User: Which surface of the RNA-binding S4 domain-containing protein from Bacillota does this antibody Fv cover?

Target: MRLDKFLQVSRLIRRRTVAQEFCQSGKIRQNGRVSKPGARVNPGDVLEIDFGWKVTRVRVLTVEHLGTEKMYEELTSS

Starting Fv: VH: EVQLVESGGGLVQPGGSLRLSCAASEFTISDYAMSWVRQAPGKGLEWVSVIWIRGNTNYADSVKGRFTISRDNSKNTLYLQMNSLRAEDTGVYYCARHKEPWLEYWGQGTLVTVSS VL: DIQMTQSPSSLSASVGDRVTITCQASQDNFIEFNWYQQKPGKAPKLLIFDETKLQTGVPSRFSASGSGTDFTFTISSLQPEDIATYYCHQFIISTMTFGQGTRLEIK

The predicted pose of the binder on its target:
């Protein structure tokens, strides 16, 4: 699944156009590297999203959204 | 309680410079995004600048290249360095703390008057 | 460029009236949409965040609704203490924009 689509479908970023802009402006790291909107997302990936006012870190659990199950788990910083 | 106290406003001539300060209390300034918002007399609110939690900054087009937002974490203070001031920069300058993207806490403002 | 059109620019109403203010974003690409109240001589105060949610301590006569780019702010029964200027506000990546404001006065 594309990173920008994953962000929208997982509800990490409500609007897909915003998700695409976050990717294009380098605000998302995937497994420690700055990622692009078309990057492939796999279970086990760690995403870091820099909203500016906060940084959110998640681990991808699934790329298949079949109901109310969360597609990621939030990671707490130590 | 959370407080934001602006200072450094005053009368300045066009082309002059001024540095505004915003002293923060009851929270650590580097844990939050911080903004400056201004209001010309009788006019609406205009966002001026933001410093994000990671220290990167953004500016409104009307001030880009002339104003610099910064913070001194050891003094828990936000700054706005204003250079090449113009009459249209006249107004009350508020500092504000972001919670999420919204501006939750606001100072009382400091008046900047740019006039010959 | 992203713009917001807030209407009306000023409004005069009687105590007890229903008051409606509208705001339209030029594009559906914002992260957050909010409403602020500014009473004369005071700093702005957040009333509504995340499009429709009331901030703690805000009276229930205030509400907001909307979808896409069109948003409406309502005071169901105007009170004397509601004299203020009201601003819509949107947050986009790296920037934010206020509407031009609506000055509300009591007849």
């Amino acid at each position: 699944m594309r990173l920008d689509k994953f962000l929208q479908v997982s509800r990490l970023i409500r609007r897909r156009t915003v998700a695409q802009e976050f990717c294009q402006s380098g605000k998302i790291r995937q497994n420690g590297r700055v990622s692009k909107p078309g990057a492939r997302v796999n279970p086990g990936d760690v995403l870091e999203i820099d909203f500016g006012w906060k940084v959110t870190r998640v681990r991808v659990l699934t790329v298949e959204h079949l109901g109310t199950e969360k597609m990621y788990e939030e990671l707490t910083s130590s | 309680e959370v407080q934001l106290v602006e200072s450094g406003g005053g009368l300045v001539q066009p082309g002059g410079s001024l540095r505004l300060s915003c002293a923060a209390s009851e929270f650590t300034i580097s844990d939050y995004a911080m903004s400056w918002v201004r209001q010309a007399p009788g006019k609406g609110l205009e966002w001026v600048s933001v410093i994000w939690i990671r220290g990167n900054t953004n500016y409104a087009d009307s001030v880009k290249g002339r104003f610099t937002i910064s913070r001194d974490n050891s003094k828990n203070t936000l700054y706005l360095q204003m250079n090449s001031l113009r009459a249209e920069d006249t107004g009350v300058y508020y500092c504000a703390r972001h919670k999420e993207p919204w501006l939750e806490y606001w100072g009382q403002g400091t008046l900047v008057t740019v006039s010959s | 460029d992203i713009q917001m059109t807030q209407s009306p620019s000023s409004l005069s109403a009687s105590v007890g009236d229903r008051v409606t203010i509208t705001c339209q974003a030029s594009q559906d690409n914002f992260i957050e949409f909010n409403w602020y109240q500014q009473k004369p001589g005071k700093a702005p105060k957040l009333l509504i965040f995340d499009e429709t949610k009331l901030q703690t301590g805000v009276p229930s006569r205030f509400s907001a609704s909307g979808s896409g780019t069109d948003f409406t702010f309502t005071i169901s029964s105007l009170q004397p203490e509601d004299i203020a200027t009201y601003y819509c506000h949107q947050f986009i990546i790296s920037t934010m924009t206020f509407g031009q404001g609506t000055r509300l006065e009591i007849k």

Expert: It covers an arginine pair, Arg14 and Arg15, a helix face carrying Val18, Glu21 and Phe22, and a loop around Trp53 with its flanking strands. Antibody residues are marked VH or VL and numbered sequentially along each chain; unmarked residues are the target's. All structures and outcomes here come from computer prediction, with nothing measured in a lab. Each candidate is compared with the parent, the best design up to that point.

User: What happens with VH Ile29Phe + VH Pro101Met? The isoleucine has no steady target contact, and the proline rests against Trp53.

Expert: The predicted effect is negative. The methionine still meets Trp53, but VH Glu100 loses its hydrogen bond to Trp53 and salt bridge to Lys54, and VL Phe30 its backbone hydrogen bond to Arg15. The longer side chain may unsettle CDR-H3, though either mutation could contribute.

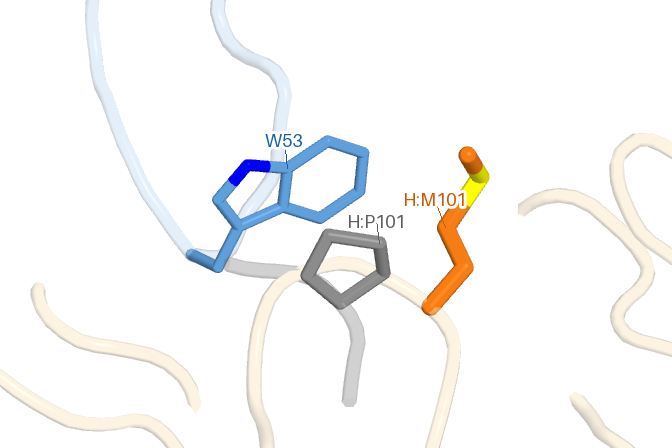
VH Pro101Met beside Trp53, with the old side chain in gray, the new one in orange and the target in blue. Dashes in these pictures mark polar contacts in a single prediction; some don't hold up in repeat predictions, and the text doesn't count them.

User: And VH Ala33Pro + VH Arg54Asn + VL Phe30Trp? The alanine touches Trp53, the arginine pairs with Glu48 and Asp50, and the phenylalanine lies against Arg15.

Expert: This is expected to be a far weaker binder, with no reliable placement on the target. Removing the positive charge facing those acids is a plausible cause, but the mutations cannot be separated.

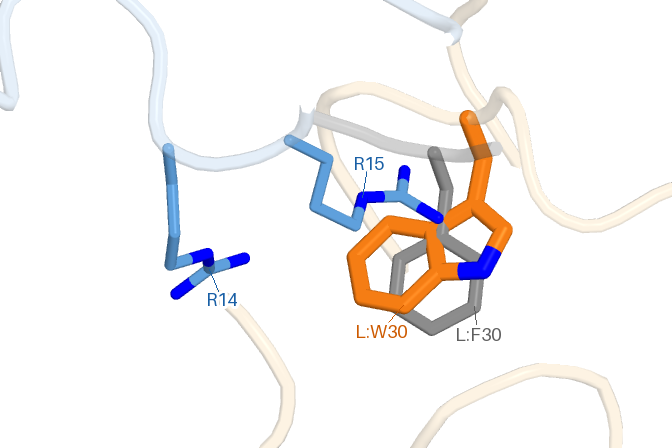
VL Phe30Trp with Arg14 and Arg15.

User: How about VH Pro101Gly + VL Asp28Lys + VL Asp50Gln + VL Thr95Ser? The proline touches Trp53, the aspartates form salt bridges with Arg15 and Arg14 respectively, and the threonine has no steady contact.

Expert: Computed binding goes up, and this becomes the parent. The glycine only grazes Trp53, the lysine Arg15 and Thr17, and the glutamine Arg14. VH Glu100 loses its polar bonds, while VL Asn29 gains a hydrogen bond to Glu21. The contacts explain little of the gain, but the lost salt bridges appear dispensable.

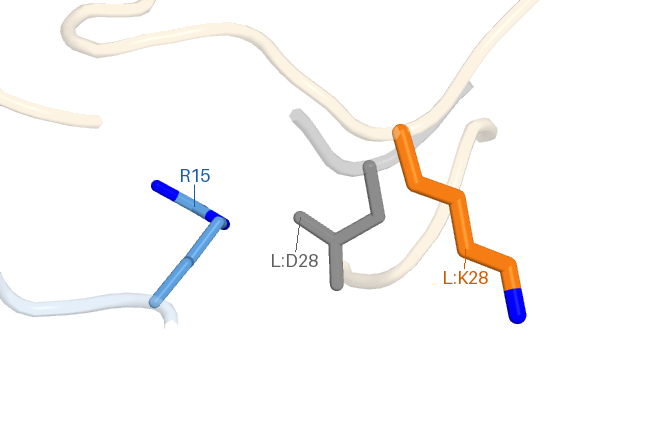
VL Asp28Lys next to Arg15.

User: What does VH Asn56Ser + VH Glu100Asp do? The asparagine makes no lasting contact, and the glutamate leans on Trp53.

Expert: It is predicted to impair binding. The aspartate hydrogen-bonds to Trp53 and VL Ile31 regains contact with that ring, while the serine has no partner. Nothing in these contacts accounts for the decline.

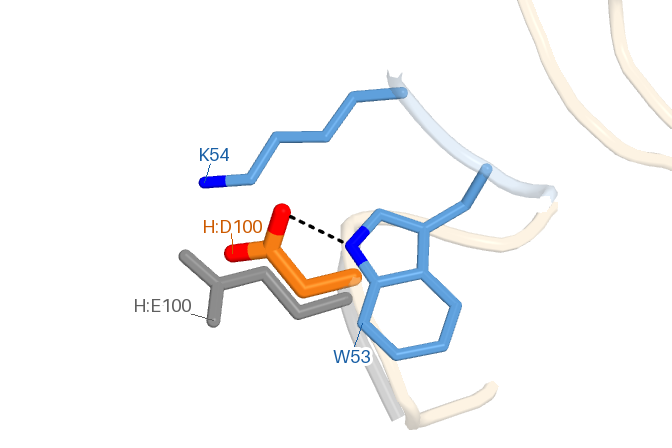
VH Glu100Asp with Trp53 and Lys54.

User: Suppose the combination is VH Glu100Asp + VL Glu32Phe, where the VH glutamate touches Trp53 and the VL one just brushes Arg14.

Expert: The predicted effect is neutral, so the parent stays. The aspartate again hydrogen-bonds to Trp53, and the phenylalanine settles against the same ring. Small opposing effects could be cancelling.

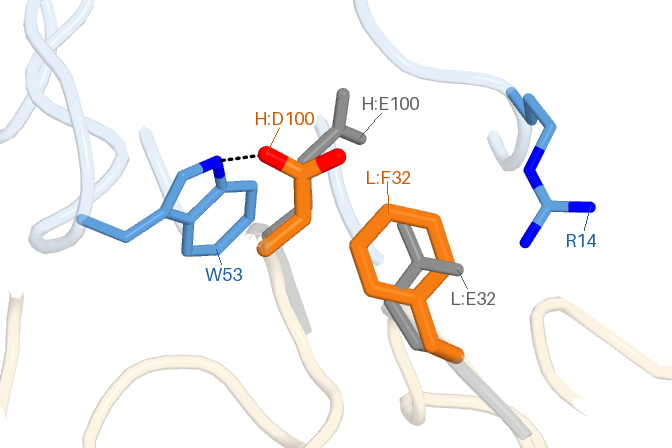
VH Glu100Asp + VL Glu32Phe with Arg14 and Trp53.

User: What about VH Asn56Ser + VH Glu100Asp + VL Ser94His? Of the old residues, only the glutamate holds a contact, with Trp53.

Expert: The combination is computed to be unfavorable. The aspartate bonds to Trp53, and neither other residue finds a partner. Both candidates carrying VH Ser56 fall behind, hinting that the asparagine matters indirectly, perhaps by shaping CDR-H2.

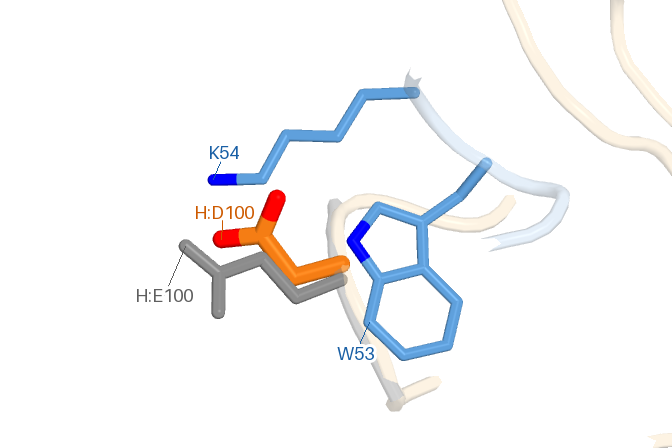
VH Glu100Asp near Trp53 and Lys54.

User: How does VH Gly101Ile + VL Phe30Glu + VL Gln50Asp + VL Glu51Gln fare? The glycine skims Trp53, the phenylalanine rests on Arg15, the glutamine skims Arg14, and the glutamate forms salt bridges with both arginines.

Expert: Computed binding goes down. VH Ile101 meets Trp53, VL Glu30 makes a backbone hydrogen bond to Arg15, and VL Asp50 pairs with Arg14, but VL Gln51 has no salt bridge. VL Asn29, VL Ile31 and VL Phe91 also let go of Glu21, Phe22 and Trp53 respectively, suggesting that the light chain sits less snugly.

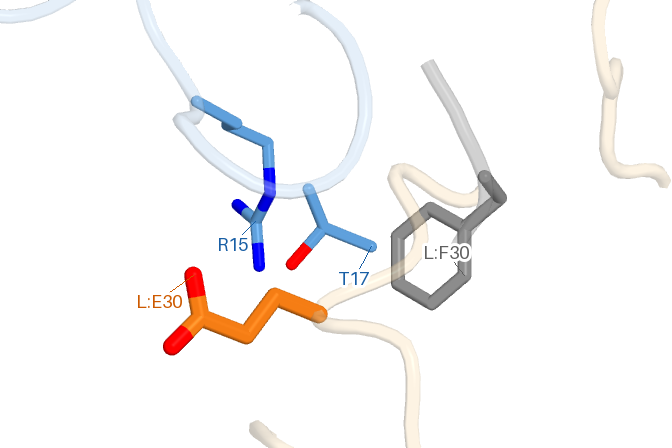
VL Phe30Glu with Arg15 and Thr17, the old binder overlaid on the new pose.

User: And VL Lys28Ala + VL Ile31Arg? The lysine is at the fringe of Arg15 and Thr17, and the isoleucine sits against Phe22.

Expert: Predicted binding is essentially unchanged. The arginine lies along Val18, Phe22, Phe51 and Trp53, bonding to Phe51's backbone and, through its own backbone, to Arg14. VL Ile93 loses Lys27. The cost of burying a charge may offset the added contacts.

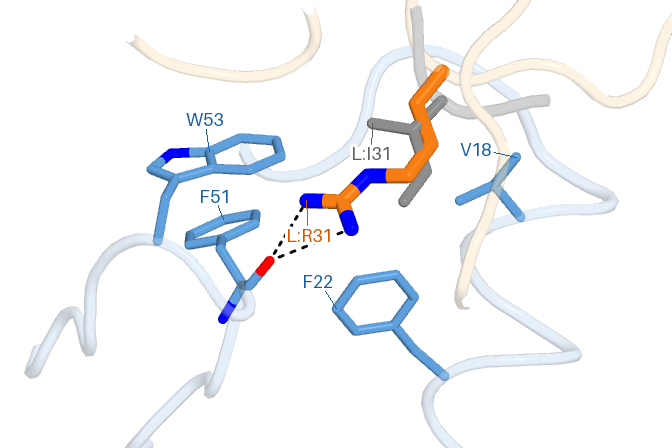
VL Ile31Arg among Val18, Phe22, Phe51 and Trp53.

User: What follows from VH Gly101Arg + VL Glu51Gln? The glycine hardly reaches Trp53, and the glutamate pairs with Arg14 and Arg15.

Expert: A weaker binder is expected. The new arginine touches Trp53, but the glutamine has no steady contact, and VL Phe30 comes off Arg15. Losing an acid while adding a base probably suits this positively charged surface poorly.

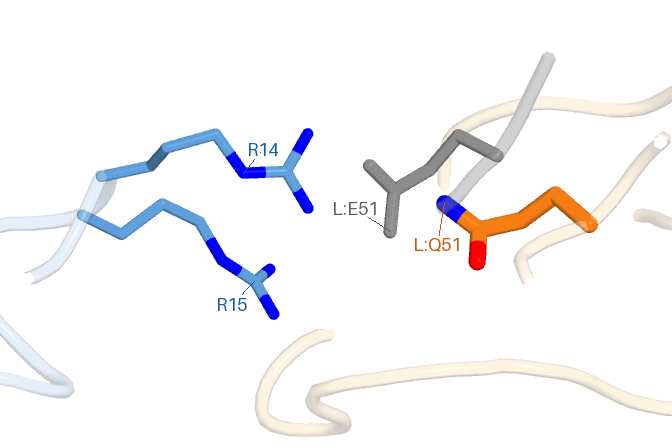
VL Glu51Gln with Arg14 and Arg15.

User: What of VL Phe30Tyr + VL Glu51Trp? The phenylalanine lies on Arg15, and the glutamate pairs with both arginines.

Expert: Here the predicted effect is negative. The tyrosine keeps the Arg15 contact, and the tryptophan lies against Arg14 without salt bridges. Every candidate lacking VL Glu51 has declined, which suggests its charge matters.

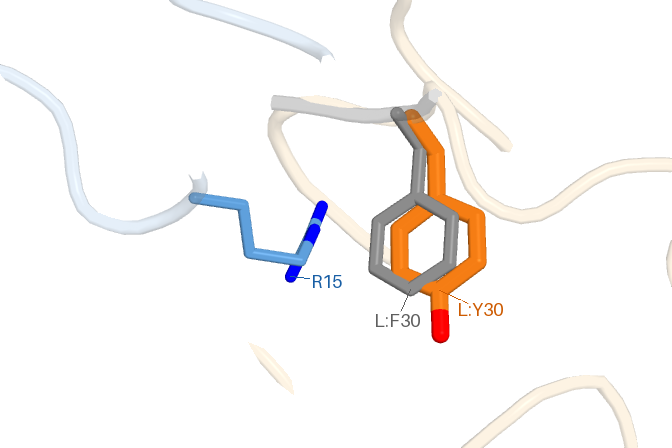
VL Phe30Tyr beside Arg15.

User: How about VH Ile53Val + VL Glu32Phe? The isoleucine touches Trp53 and Lys54 and shares a backbone hydrogen bond with Gly52; the glutamate only grazes Arg14.

Expert: This pair is predicted to improve binding and becomes the parent. The valine preserves the isoleucine's contacts, the phenylalanine rests on Trp53, and VL Asn29 sits closer against Glu21. Aromatic packing is a likely contributor, though the same phenylalanine brings no net gain alongside VH Asp100.

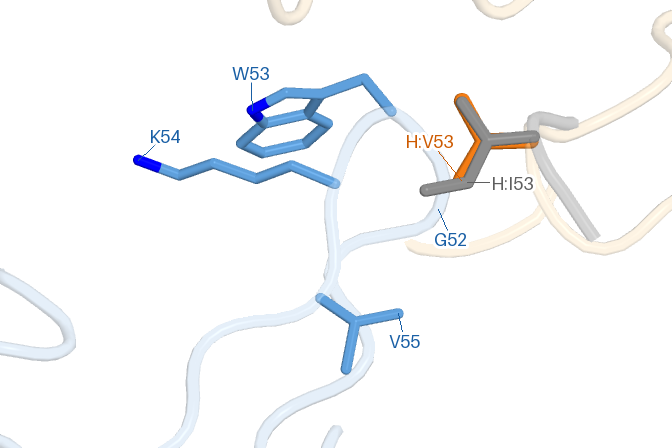
VH Ile53Val with Gly52, Trp53, Lys54 and Val55.

User: And VH Ala33Trp + VH Glu100Phe, where both old residues touch Trp53?

Expert: Computed binding goes down sharply, and no dependable pose emerges. These bulky rings probably crowd the space that Trp53 occupies.

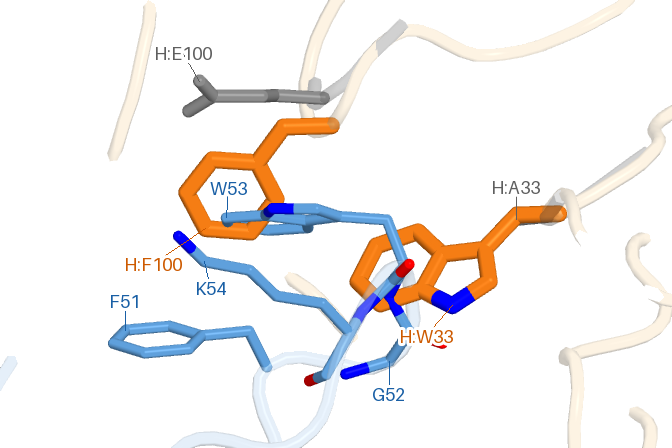
VH Ala33Trp + VH Glu100Phe overlaid on the parent's pose, with Phe51, Gly52, Trp53 and Lys54.

User: What does VH Val53Ile + VL Phe91Leu + VL Ser94His do? The valine contacts Gly52, Trp53 and Lys54, the phenylalanine touches Trp53, and the serine has no steady partner.

Expert: It is expected to be a stronger binder and takes over as parent. The restored isoleucine keeps those contacts, the leucine still meets Trp53, and the histidine now hydrogen-bonds to Ser25. VH Trp52 gains contact with Trp53, while VL Asn29 eases off Glu21 and VL Ile31 off Val18. The smaller leucine may let Trp53 settle better, and the histidine may secure the edge, but neither is isolated.

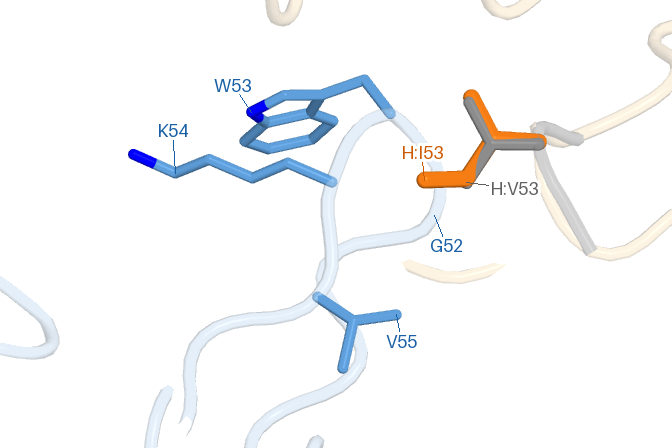
VH Val53Ile with Gly52, Trp53, Lys54 and Val55.

User: How does VH Ile29Phe + VL Phe30Tyr compare? The isoleucine has no stable contact, and the phenylalanine rests on Arg15.

Expert: Computed binding stays about level. The new VH phenylalanine finds no partner, and the tyrosine lies on Arg15 with a backbone hydrogen bond. Both seem tolerated, which points toward their companion mutations in the earlier declines.

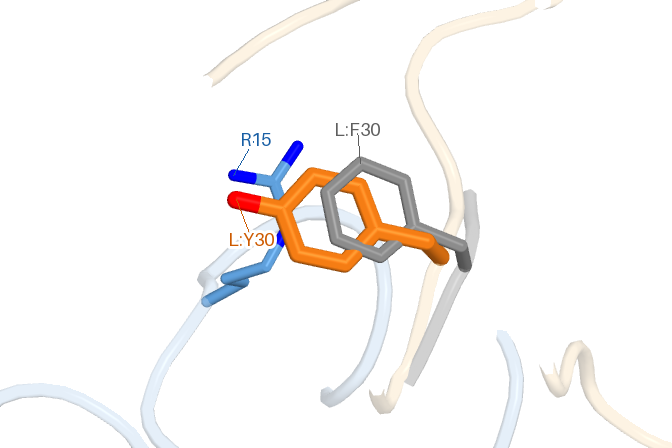
VL Phe30Tyr next to Arg15.

User: What about VH Glu100Asp + VH Trp102Ser? The glutamate touches Trp53, while the tryptophan has no steady target contact.

Expert: The predicted effect is negligible, and the parent stands. The aspartate hardly reaches Trp53. VH Trp52 loses that ring as VL Ile31 gains it, and light-chain contacts shift from Arg14 toward Arg15. These exchanges may roughly balance.

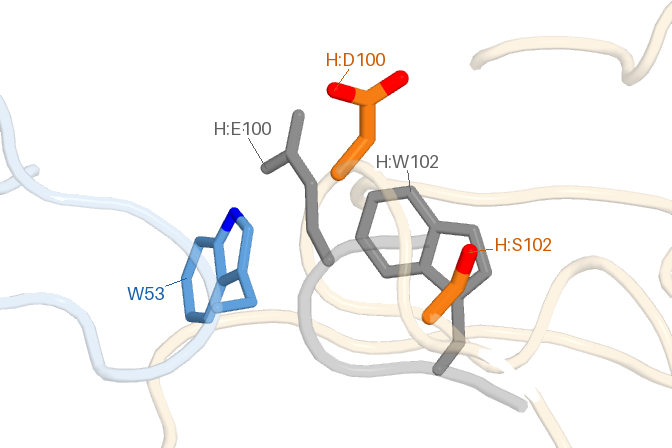
VH Glu100Asp + VH Trp102Ser with Trp53.

User: And VH Glu100Lys + VL Phe32Leu? The glutamate touches Trp53, and the phenylalanine now lies against both Arg14 and Trp53.

Expert: That is computed to be strongly unfavorable. The lysine still contacts Trp53, but the leucine only brushes its partners. Lost ring packing and a positive charge near Lys54 could both hurt, despite a regained backbone bond from VL Phe30 to Arg15.

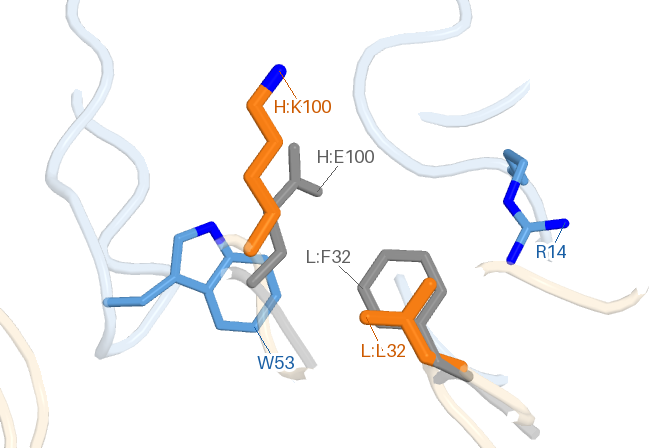
VH Glu100Lys + VL Phe32Leu with Arg14 and Trp53.

User: What happens with VH Ile53Tyr + VH Glu100Ile + VL Phe32Gln + VL Gln50Ile? The isoleucine contacts Gly52, Trp53 and Lys54, the glutamate Trp53, the phenylalanine Arg14 and Trp53, and the glutamine Arg14.

Expert: They are predicted to impair binding severely. The tyrosine extends to Val55 and VH Ile100 touches Trp53, but VL Gln32 loses steady contact and VL Ile50 scarcely reaches Arg14. VH Trp52 also leaves Trp53. Again the acid at VH 100 and the ring at VL 32 disappear together, so either may be responsible.

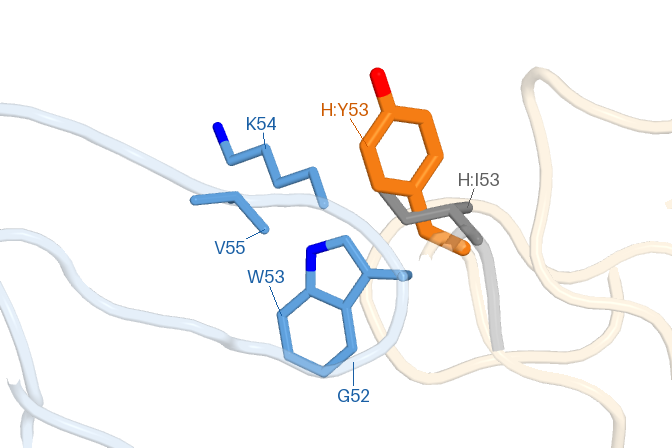
VH Ile53Tyr with Gly52, Trp53, Lys54 and Val55.

User: How about VH Trp52Ser + VH Ile53Met + VH Lys99Phe? The tryptophan covers Gly52 and Trp53, the isoleucine contacts those and Lys54, and the lysine grazes Trp53.

Expert: The predicted effect is strongly negative, with no trustworthy pose. Replacing the tryptophan probably removes a wall around Trp53, although the other mutations may share the blame.

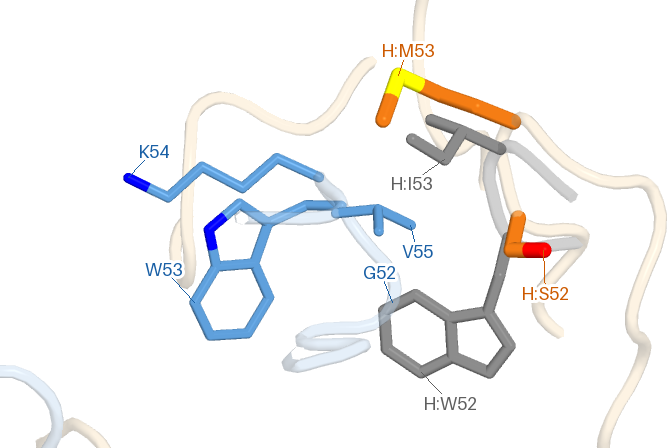
VH Trp52Ser + VH Ile53Met overlaid on the parent's pose, with Gly52, Trp53, Lys54 and Val55.

User: Which design comes out best overall?

Expert: The current parent, carrying VH Pro101Gly + VL Asp28Lys + VL Glu32Phe + VL Asp50Gln + VL Phe91Leu + VL Ser94His + VL Thr95Ser. It is expected to be a much stronger binder than the start, with moderate confidence in its predicted interface.

Final Fv: VH: EVQLVESGGGLVQPGGSLRLSCAASEFTISDYAMSWVRQAPGKGLEWVSVIWIRGNTNYADSVKGRFTISRDNSKNTLYLQMNSLRAEDTGVYYCARHKEGWLEYWGQGTLVTVSS VL: DIQMTQSPSSLSASVGDRVTITCQASQKNFIFFNWYQQKPGKAPKLLIFQETKLQTGVPSRFSASGSGTDFTFTISSLQPEDIATYYCHQLIIHSMTFGQGTRLEIK

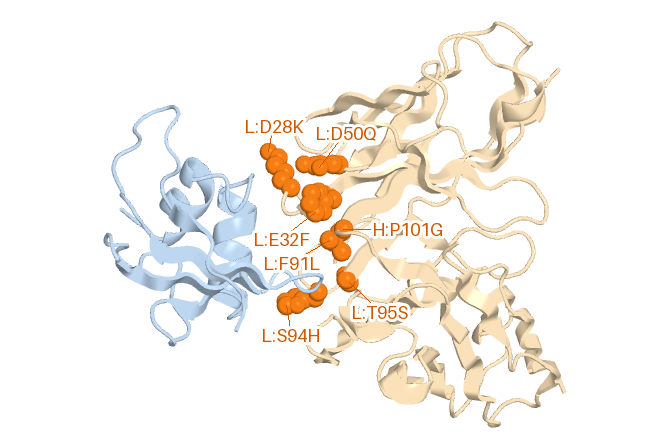
The whole final complex, with the target in pale blue, the binder in pale orange and side chains differing from the start as orange spheres.

User: So what does this target want from a binder?

Expert: The predictions favor enclosing Trp53 with a small VH Ala33, aromatic VH Trp52 and VL Phe32, aliphatic VL Leu91, and an acid at VH 100. Isoleucine or valine at VH 53 holds the backbone bond to Gly52, and glycine fares best at VH 101.

Around that core, they favor VH Arg54 against Glu48 and Asp50, VL Glu51 against Arg14, and phenylalanine or tyrosine at VL 30 on Arg15. VL Ile31 and VL Ile93 cover the helix at Phe22, and VL His94 bonds to Ser25.

They disfavor larger residues at VH 33 and VH 101, losing the charges at VH 54, VH 100 or VL 51, and removing the rings at VH 52 or VL 32. Since mutations always come in combination here, each of these preferences is an inference, and extra contacts alone do not reliably raise predicted binding.